# Substitutions in a minibinder against a UBC core domain-containing protein

The target is a UBC core domain-containing protein from Mortierellaceae.

Target sequence: MDNTPAYQKLVAEFRELSQHAPQGVAAGPISEDNYFEWEAVIEGPEGTPYEGGIFPAVLSFPQNYPDAPPSVKFSGQMFHPNIDQEGKMQIPLLQAGKDAWSSTDGVEKVLKEVSYILTHPNLAIAVNKEASNVWSTDRKQFDAVVRTTVRNNLET

Starting binder sequence: SVLTKLLNLILQQQKILGFEPEKVAAFGALLVLLNQNAKKVKDPDLDKEVDNLIDIFDNRKKYSKEYVIEKETEYLKRIDKIVKAQ

Predicted complex (target, then binder):
Amino acid sequence: MDNTPAYQKLVAEFRELSQHAPQGVAAGPISEDNYFEWEAVIEGPEGTPYEGGIFPAVLSFPQNYPDAPPSVKFSGQMFHPNIDQEGKMQIPLLQAGKDAWSSTDGVEKVLKEVSYILTHPNLAIAVNKEASNVWSTDRKQFDAVVRTTVRNNLET
Amino acid sequence: SVLTKLLNLILQQQKILGFEPEKVAAFGALLVLLNQNAKKVKDPDLDKEVDNLIDIFDNRKKYSKEYVIEKETEYLKRIDKIVKAQ
Repeated sequence: MDNTPAYQKLVAEFRELSQHAPQGVAAGPISEDNYFEWEAVIEGPEGTPYEGGIFPAVLSFPQNYPDAPPSVKFSGQMFHPNIDQEGKMQIPLLQAGKDAWSSTDGVEKVLKEVSYILTHPNLAIAVNKEASNVWSTDRKQFDAVVRTTVRNNLET
Repeated sequence: SVLTKLLNLILQQQKILGFEPEKVAAFGALLVLLNQNAKKVKDPDLDKEVDNLIDIFDNRKKYSKEYVIEKETEYLKRIDKIVKAQ
């Protein structure tokens, strides 16, 4: 396990991420004994309804990483077209296939794309019908629900 | 503010979960975000205390768990005081 190409890639990516910290996102392995599961924290972008929100997520990596992408699952309740009731996020980058994920992609790109889709829902691959419908038909109500979600997440 | 929210989450992690190796990445991720937001304040005293907190966390394996918890608590109290004085 400790000398597999996937493990070596994940160790290198954690080192790079620790040295080059993208704005508003952070992640790392859940422990030094398991580099195939990471905890991530996504900060809601300023100037959006998500502002002030702190959104924990888990990244789960396949053993053949980076030949296949990780999965992303938010730990708290999310109201978003691309996040299902279990918290699993669907975005084009994370789907299998030659046009979505490339073996040259990495965790930083995943985190940036997750943060981007958070404020730019992709309705073509929506998995939450209620959130998708409200996004499409009543943006003020969508934003109000999101702001309420952000306020409730701060009750911890 | 975001700083206040991050501090509350960090303190909750310390109190509820204890100092568990398998949950260290979540605590570390919160510290990265704390640092990013603290730098927006442009307060050298805040920067110093946040740097101290990150340093003790990054070097946690060099010390006993009790010492690390004590120092993290000390730095978090100083950070909280500075943030509240804003």

All structures and binding outcomes described here are computed predictions, and none has been measured.

## Trial 1: Asn37 to Ser

What effect does changing the binder's Asn37 to Ser have on binding? An unfavourable one: predicted binding suffers.

Asn37, on helix 2, hydrogen-bonds to the target's Glu43. With serine, the binder cannot be placed reliably on the target. Serine can also donate a hydrogen bond, but it may be too short to reach the carboxylate. The starting design remains the current lead.

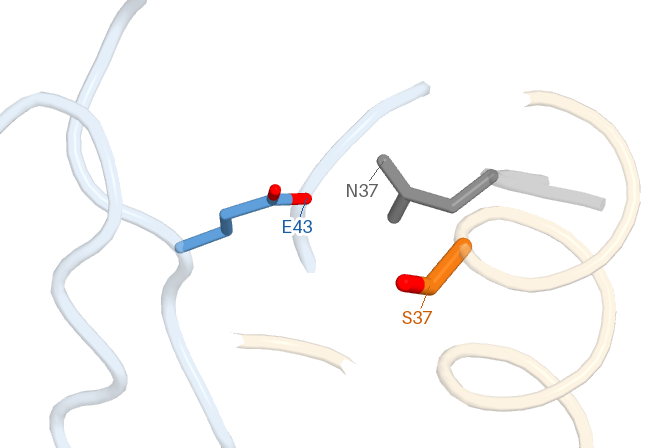
Asn37 to Ser beside the target's Glu43, with the old side chain gray, the new one orange and the target residue blue. Throughout, dashed lines are the polar contacts of just the one model drawn; a bond that most other predictions lack is treated as absent in the text.

## Trial 2: Leu30 to Val and Leu33 to Phe

Would Leu30 to Val with Leu33 to Phe hurt how this binder sticks to the target? Yes, the pair is predicted to hurt.

Both helix 2 leucines rest against the target's Val41, and Leu33 also covers its Gly24, Val25 and Ala26. The variant has no dependable pose. Valine may leave a gap, or phenylalanine may crowd the surface, but this trial cannot separate the two.

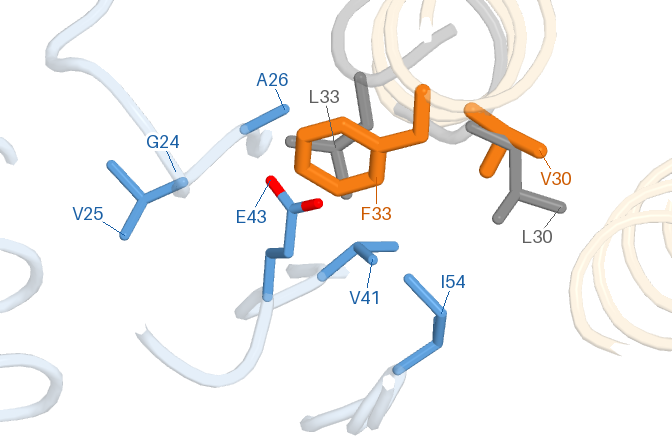
Leu30 to Val and Leu33 to Phe, with target residues including Gly24, Val25, Ala26 and Val41.

## Trial 3: Lys5 to Thr and Ala26 to Arg

Would changing the binder's Lys5 to Thr and Ala26 to Arg count as affinity maturation? Yes, predicted affinity rises greatly.

On helix 1, Lys5 hydrogen-bonds to the backbone of target Gly52 and touches target Leu154; threonine keeps only the Leu154 contact. On helix 2, alanine merely rests against target Glu39, whereas arginine forms a salt bridge with it and reaches target Pro56. Elsewhere, the binder's Ala25 leaves target Gly28 and Pro29, and its Lys40 loses a salt bridge to target Glu46.

The new charge pair is a plausible source of the gain, though neither substitution is tested alone. Both are carried forward in the current lead.

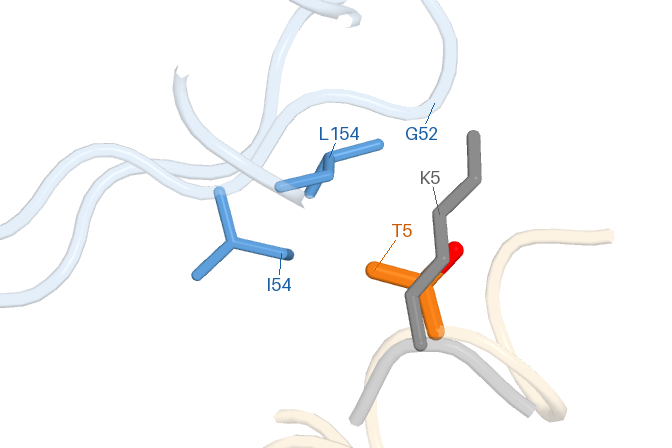
Lys5 to Thr, with the target's Gly52, Ile54 and Leu154.

## Trial 4: Leu33 to Phe

How would you characterise the effect of Leu33 to Phe alone? It is strongly unfavourable: modelled binding falls far below that of the current lead.

Leucine fits against the target's Gly24, Val25, Ala26 and Val41, while phenylalanine leaves the binder's placement uncertain. A rigid ring probably suits this patch poorly. It may also have contributed to the loss in trial 2.

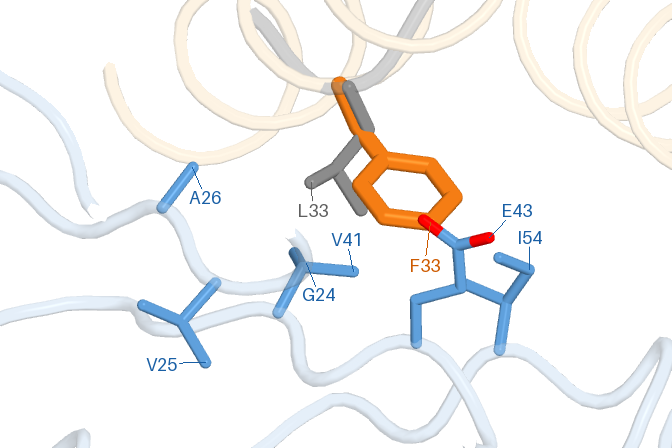
Leu33 to Phe, with the variant laid onto the earlier design's pose near the target's Gly24, Val25, Ala26 and Val41.

## Trial 5: Leu33 to Val and Lys40 to Arg

Would Leu33 to Val with Lys40 to Arg loosen the binder's hold? Yes, they are predicted to weaken it severely.

In the current lead, Lys40 only grazes target Gln23, while Leu33 sits in the middle of the interface. No reliable pose emerges for the variant. The likelier cause is that valine, shorter and less suited to helices, cannot fill leucine's place, although arginine may contribute.

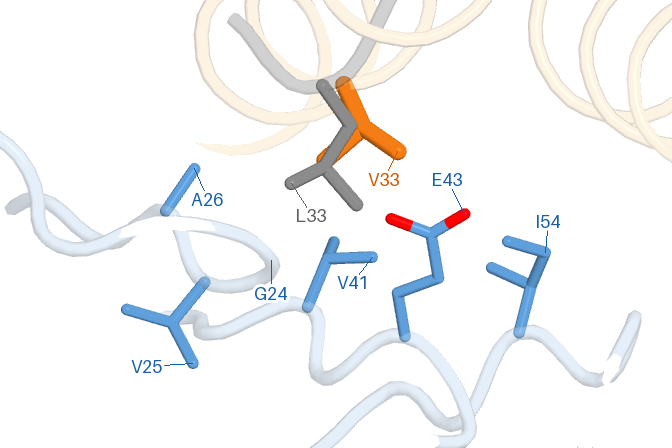
Leu33 to Val, with target residues including Gly24, Val25, Ala26 and Val41.

## Trial 6: Thr5 to Phe

Is Thr5 to Phe an affinity-maturing change? No, it sharply erodes predicted affinity.

Thr5 touches target Leu154, but Phe5 lands on the target's Gly24, Val25, Ala26 and Val41, the patch Leu33 covers in the current lead. The binder's Arg26 loses its salt bridge to target Glu39, and its Val2 and Ala29 lose contact with target Glu43 and Ala26, respectively. The ring seems to gain hydrophobic packing by pulling the binder out of a better arrangement.

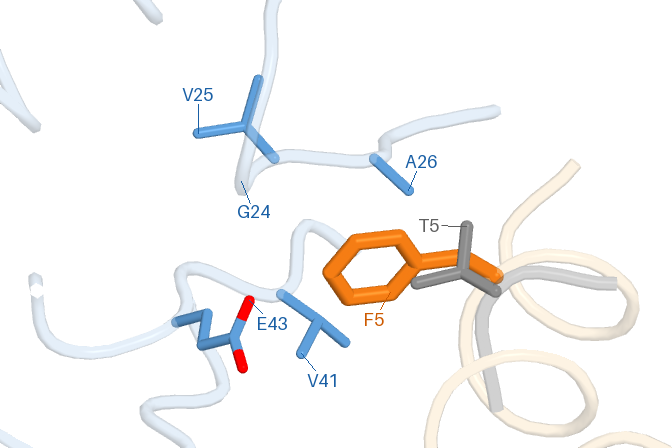
Thr5 to Phe, with the old binder laid onto the new pose near the target's Gly24, Val25, Ala26 and Val41.

## Trial 7: Gln13 to Met

What does Gln13 to Met do to binding? The effect is neutral: computed binding is essentially unaltered.

Neither side chain makes a lasting target contact from this helix 1 position, so methionine's hydrophobicity presumably has nothing to act on. The current lead keeps Gln13.

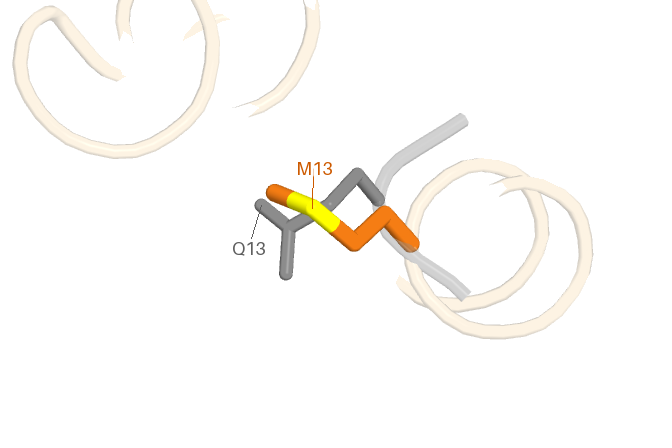
Gln13 to Met, with no target residue close enough to be drawn.

## Trial 8: Asn37 to Tyr

Would Asn37 to Tyr hurt the binder's grip? Yes, it is expected to hurt a great deal.

Asparagine hydrogen-bonds to target Glu43, whereas the tyrosine variant finds no trustworthy pose. Small serine and bulky tyrosine both offer a hydroxyl and both fare worse, suggesting that the length and geometry of asparagine's amide matter.

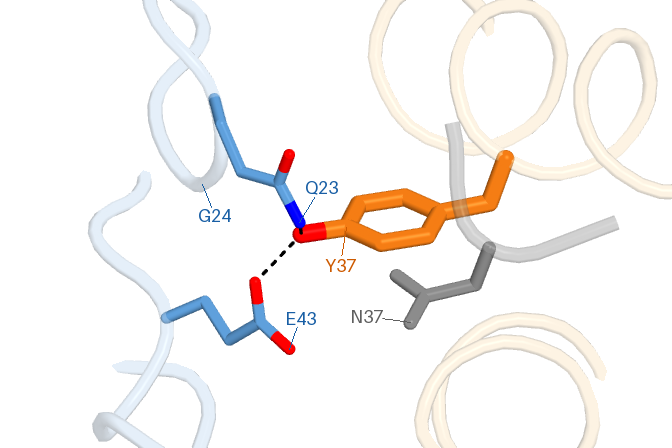
Asn37 to Tyr, with the target's Gln23, Gly24 and Glu43.

## Trial 9: Arg26 to Gln and Leu33 to Arg

Would Arg26 to Gln with Leu33 to Arg mature affinity? No, together they erode predicted affinity.

The binder adopts a different pose. Position 26 gives up target Glu39 and Pro56 for target Ser18 and Ala26. Arg33 leaves leucine's hydrophobic patch, forming a salt bridge with target Glu43 and touching target Ile54. The new charge pair apparently does not repay the lost salt bridge and packing, though neither substitution can be blamed alone.

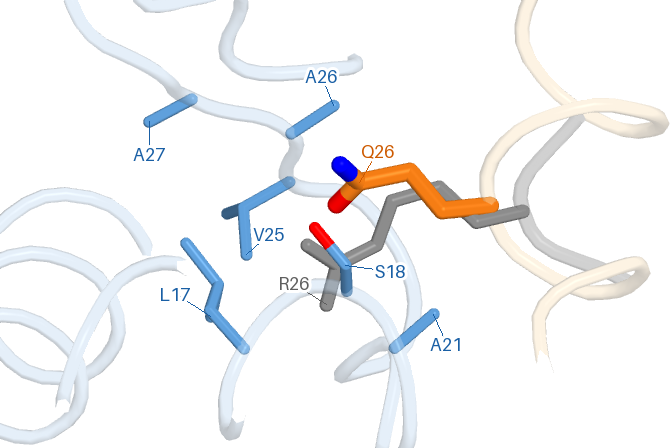
Arg26 to Gln, with the old binder laid onto the new pose near target residues including Ser18 and Ala26.

## Trial 10: Leu7 to Glu

How does Leu7 to Glu affect binding? Favourably: predicted binding improves.

Neither residue has a steady contact with the target, so the contacts do not explain the gain. One possibility is that glutamate suits the positive end of the helix dipole near the start of helix 1. Glu7 joins Thr5 and Arg26 in the current lead.

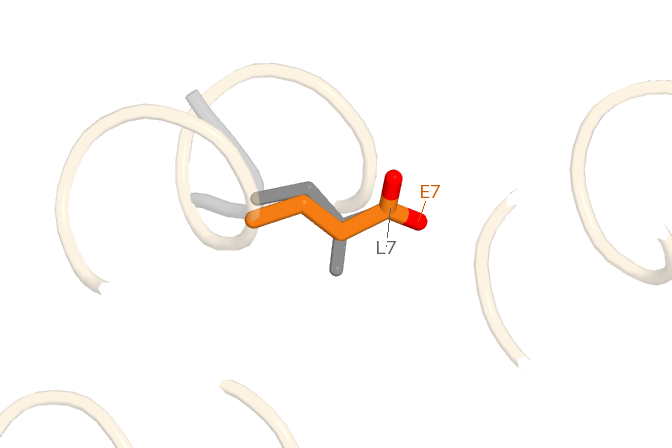
Leu7 to Glu, with no target residue near enough to show.

## Trial 11: Asn52 to Lys

Would Asn52 to Lys make the binder stick less well? Yes, it is predicted to weaken binding.

This helix 3 position has no persistent target contact before or after the substitution, which leaves the loss unexplained. The current lead keeps Asn52.

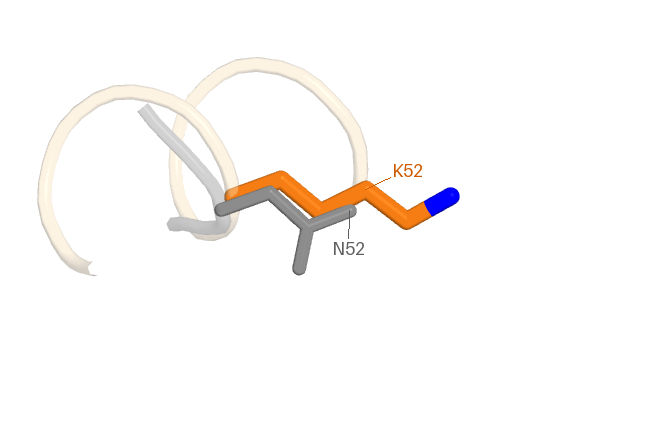
Asn52 to Lys, with no target residue within drawing range.

## Trial 12: Lys23 to Met

Would Lys23 to Met be considered affinity-maturing? No, predicted affinity stays about flat.

Lys23, on helix 2, just brushes target Ile30, and methionine makes no stable contact. Meanwhile, helix 1 trades contacts. Its Ser1 and Asn8 gain hydrogen bonds to the target backbone at Gly52 and Leu154, respectively. Its Thr5 moves from target Leu154 to Ile54, which the binder's Leu6 and Leu9 release. These gains and losses appear to cancel, and the substitution is not kept.

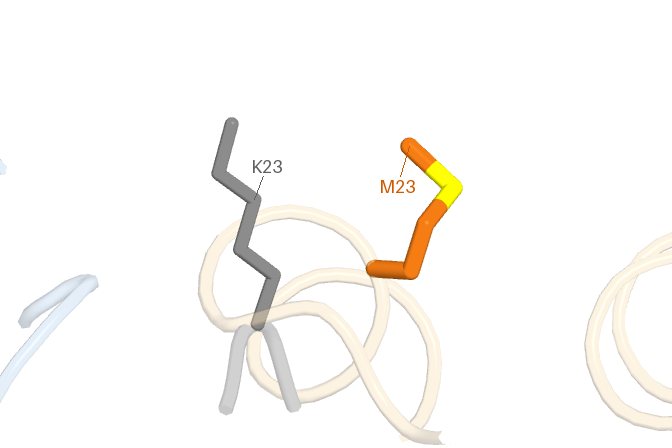
Lys23 to Met, with the old binder laid onto the new pose and no target residue close enough to be drawn.

## Trial 13: Lys23 to Tyr

What is the effect of Lys23 to Tyr? It is unfavourable: modelled binding suffers.

Tyrosine loses the faint touch on target Ile30 and finds no steady replacement. Methionine loses that touch without penalty, so it is unlikely to be the cause. The ring's bulk may matter, but the contacts do not show how.

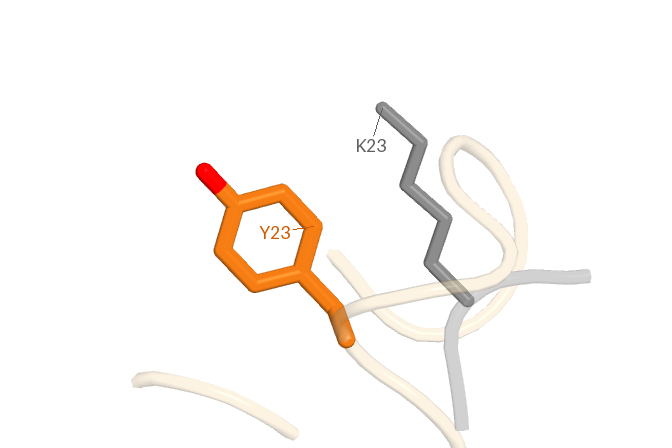
Lys23 to Tyr, with the old binder laid onto the new pose and no target residue near enough to show.

## Trial 14: Thr5 to Phe and Leu33 to Trp

Would Thr5 to Phe with Leu33 to Trp hurt binding? Yes, the predicted damage is large.

In the current lead, Thr5 meets target Leu154 and Leu33 covers the patch around target Val41. With both aromatic, the binder has no convincing placement. Their shares cannot be separated, but the result agrees with trials 4 and 6, where a ring at either position is costly by itself.

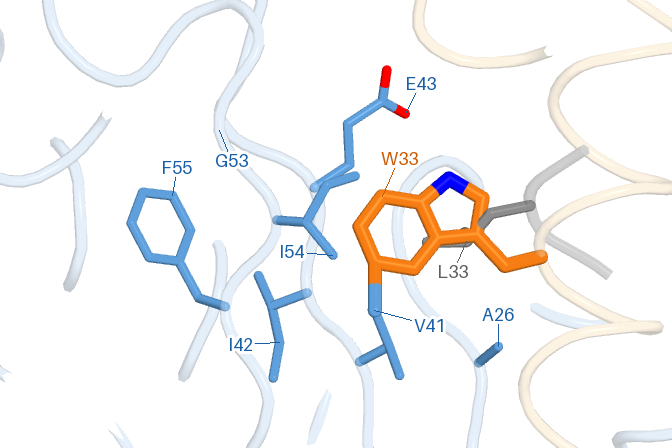
Leu33 to Trp, with target residues including Ala26, Val41, Glu43 and Ile54.

## Trial 15: Gln12 to Glu

Does Gln12 to Glu mature affinity? Yes, predicted affinity improves.

Gln12, on helix 1, only skims target Thr156, whereas Glu12 lies against target Ile54 and Leu154. The backbone of binder Ser1 gains a hydrogen bond to target Glu51, and binder Asn8 gains one to the backbone of target Gly52. The binder's Thr5 moves from target Leu154 to Glu43, and its Leu6 leaves target Ile54.

Glu12 forms no salt bridge with the target, so the benefit may come from a better-seated helix 1. It is carried forward in the current lead.

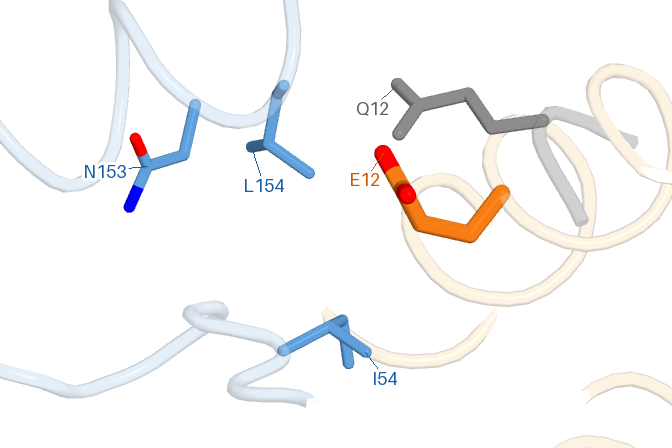
Gln12 to Glu, with the old binder laid onto the new pose near the target's Ile54, Asn153 and Leu154.

## Trial 16: Glu22 to Tyr

How would you characterise the effect of Glu22 to Tyr? It is highly unfavourable: predicted binding drops steeply.

Glu22, early in helix 2, makes only glancing contact with target Ile30 and Glu39. Tyrosine settles against that isoleucine, and binder Leu6 returns to target Ile54, but the contacts just gained by the binder's Ser1, Thr5 and Asn8 disappear. The local packing seems to come at the expense of helix 1, and Glu22 stays.

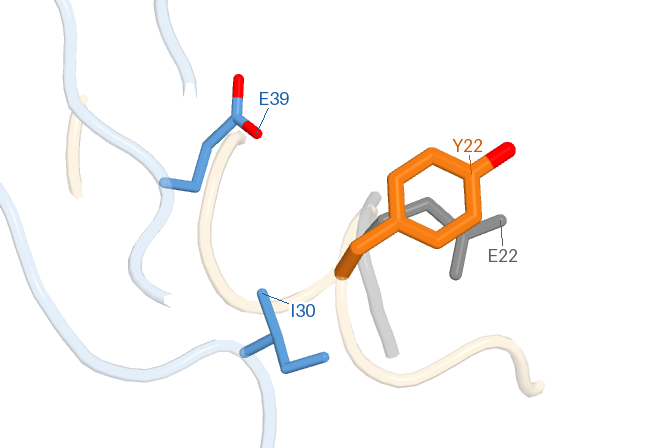
Glu22 to Tyr, with the target's Ile30 and Glu39.

## The design with Lys5 to Thr, Leu7 to Glu, Gln12 to Glu and Ala26 to Arg

The best design overall comes from trial 15. It is predicted to bind far better than the starting design, and its interface is modelled with confidence.

Final binder sequence: SVLTTLENLILEQQKILGFEPEKVARFGALLVLLNQNAKKVKDPDLDKEVDNLIDIFDNRKKYSKEYVIEKETEYLKRIDKIVKAQ

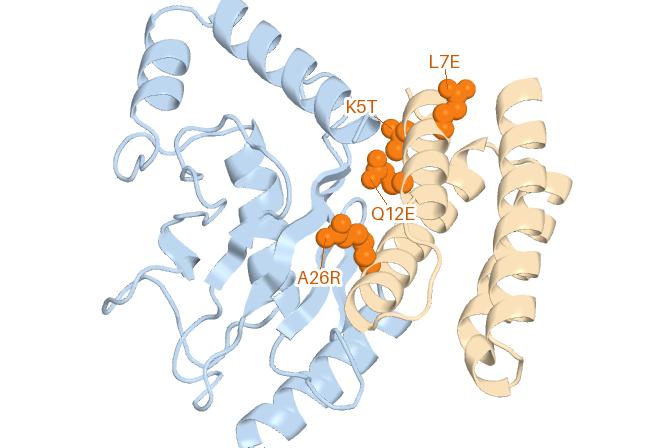
The whole final complex, with the target pale blue, the binder pale orange and the side chains that differ from the start as orange spheres.

## What this target wants from a binder

The predictions favour a helix 2 with a compact aliphatic centre. The binder's Ala29, Leu30, Val32 and Leu33 cover the target surface around Ala26 and Val41. Leucine is preferred at position 33: every variant replacing it fares worse, although only phenylalanine is tested alone.

Around that centre, they favour polar side chains of suitable reach: arginine at binder position 26 for target Glu39 and Ser75, and asparagine at 37 for target Glu43. The binder's Gln36 hydrogen-bonds to the target backbone at Pro22 and Gly24, and its Lys61 pairs with target Glu32, though neither is varied.

On helix 1, the favoured design has a small threonine at position 5, Asn8 bonded to the backbone of target Gly52, and Leu9 and Glu12 against target Ile54. Glutamate at position 7 helps without a steady target contact.

The predictions argue against aromatic rings at binder positions 5, 22, 23 and 33, serine or tyrosine at 37, and lysine at 52. They also disfavour a new local contact that comes at the cost of established hydrogen bonds, salt bridges or packing elsewhere.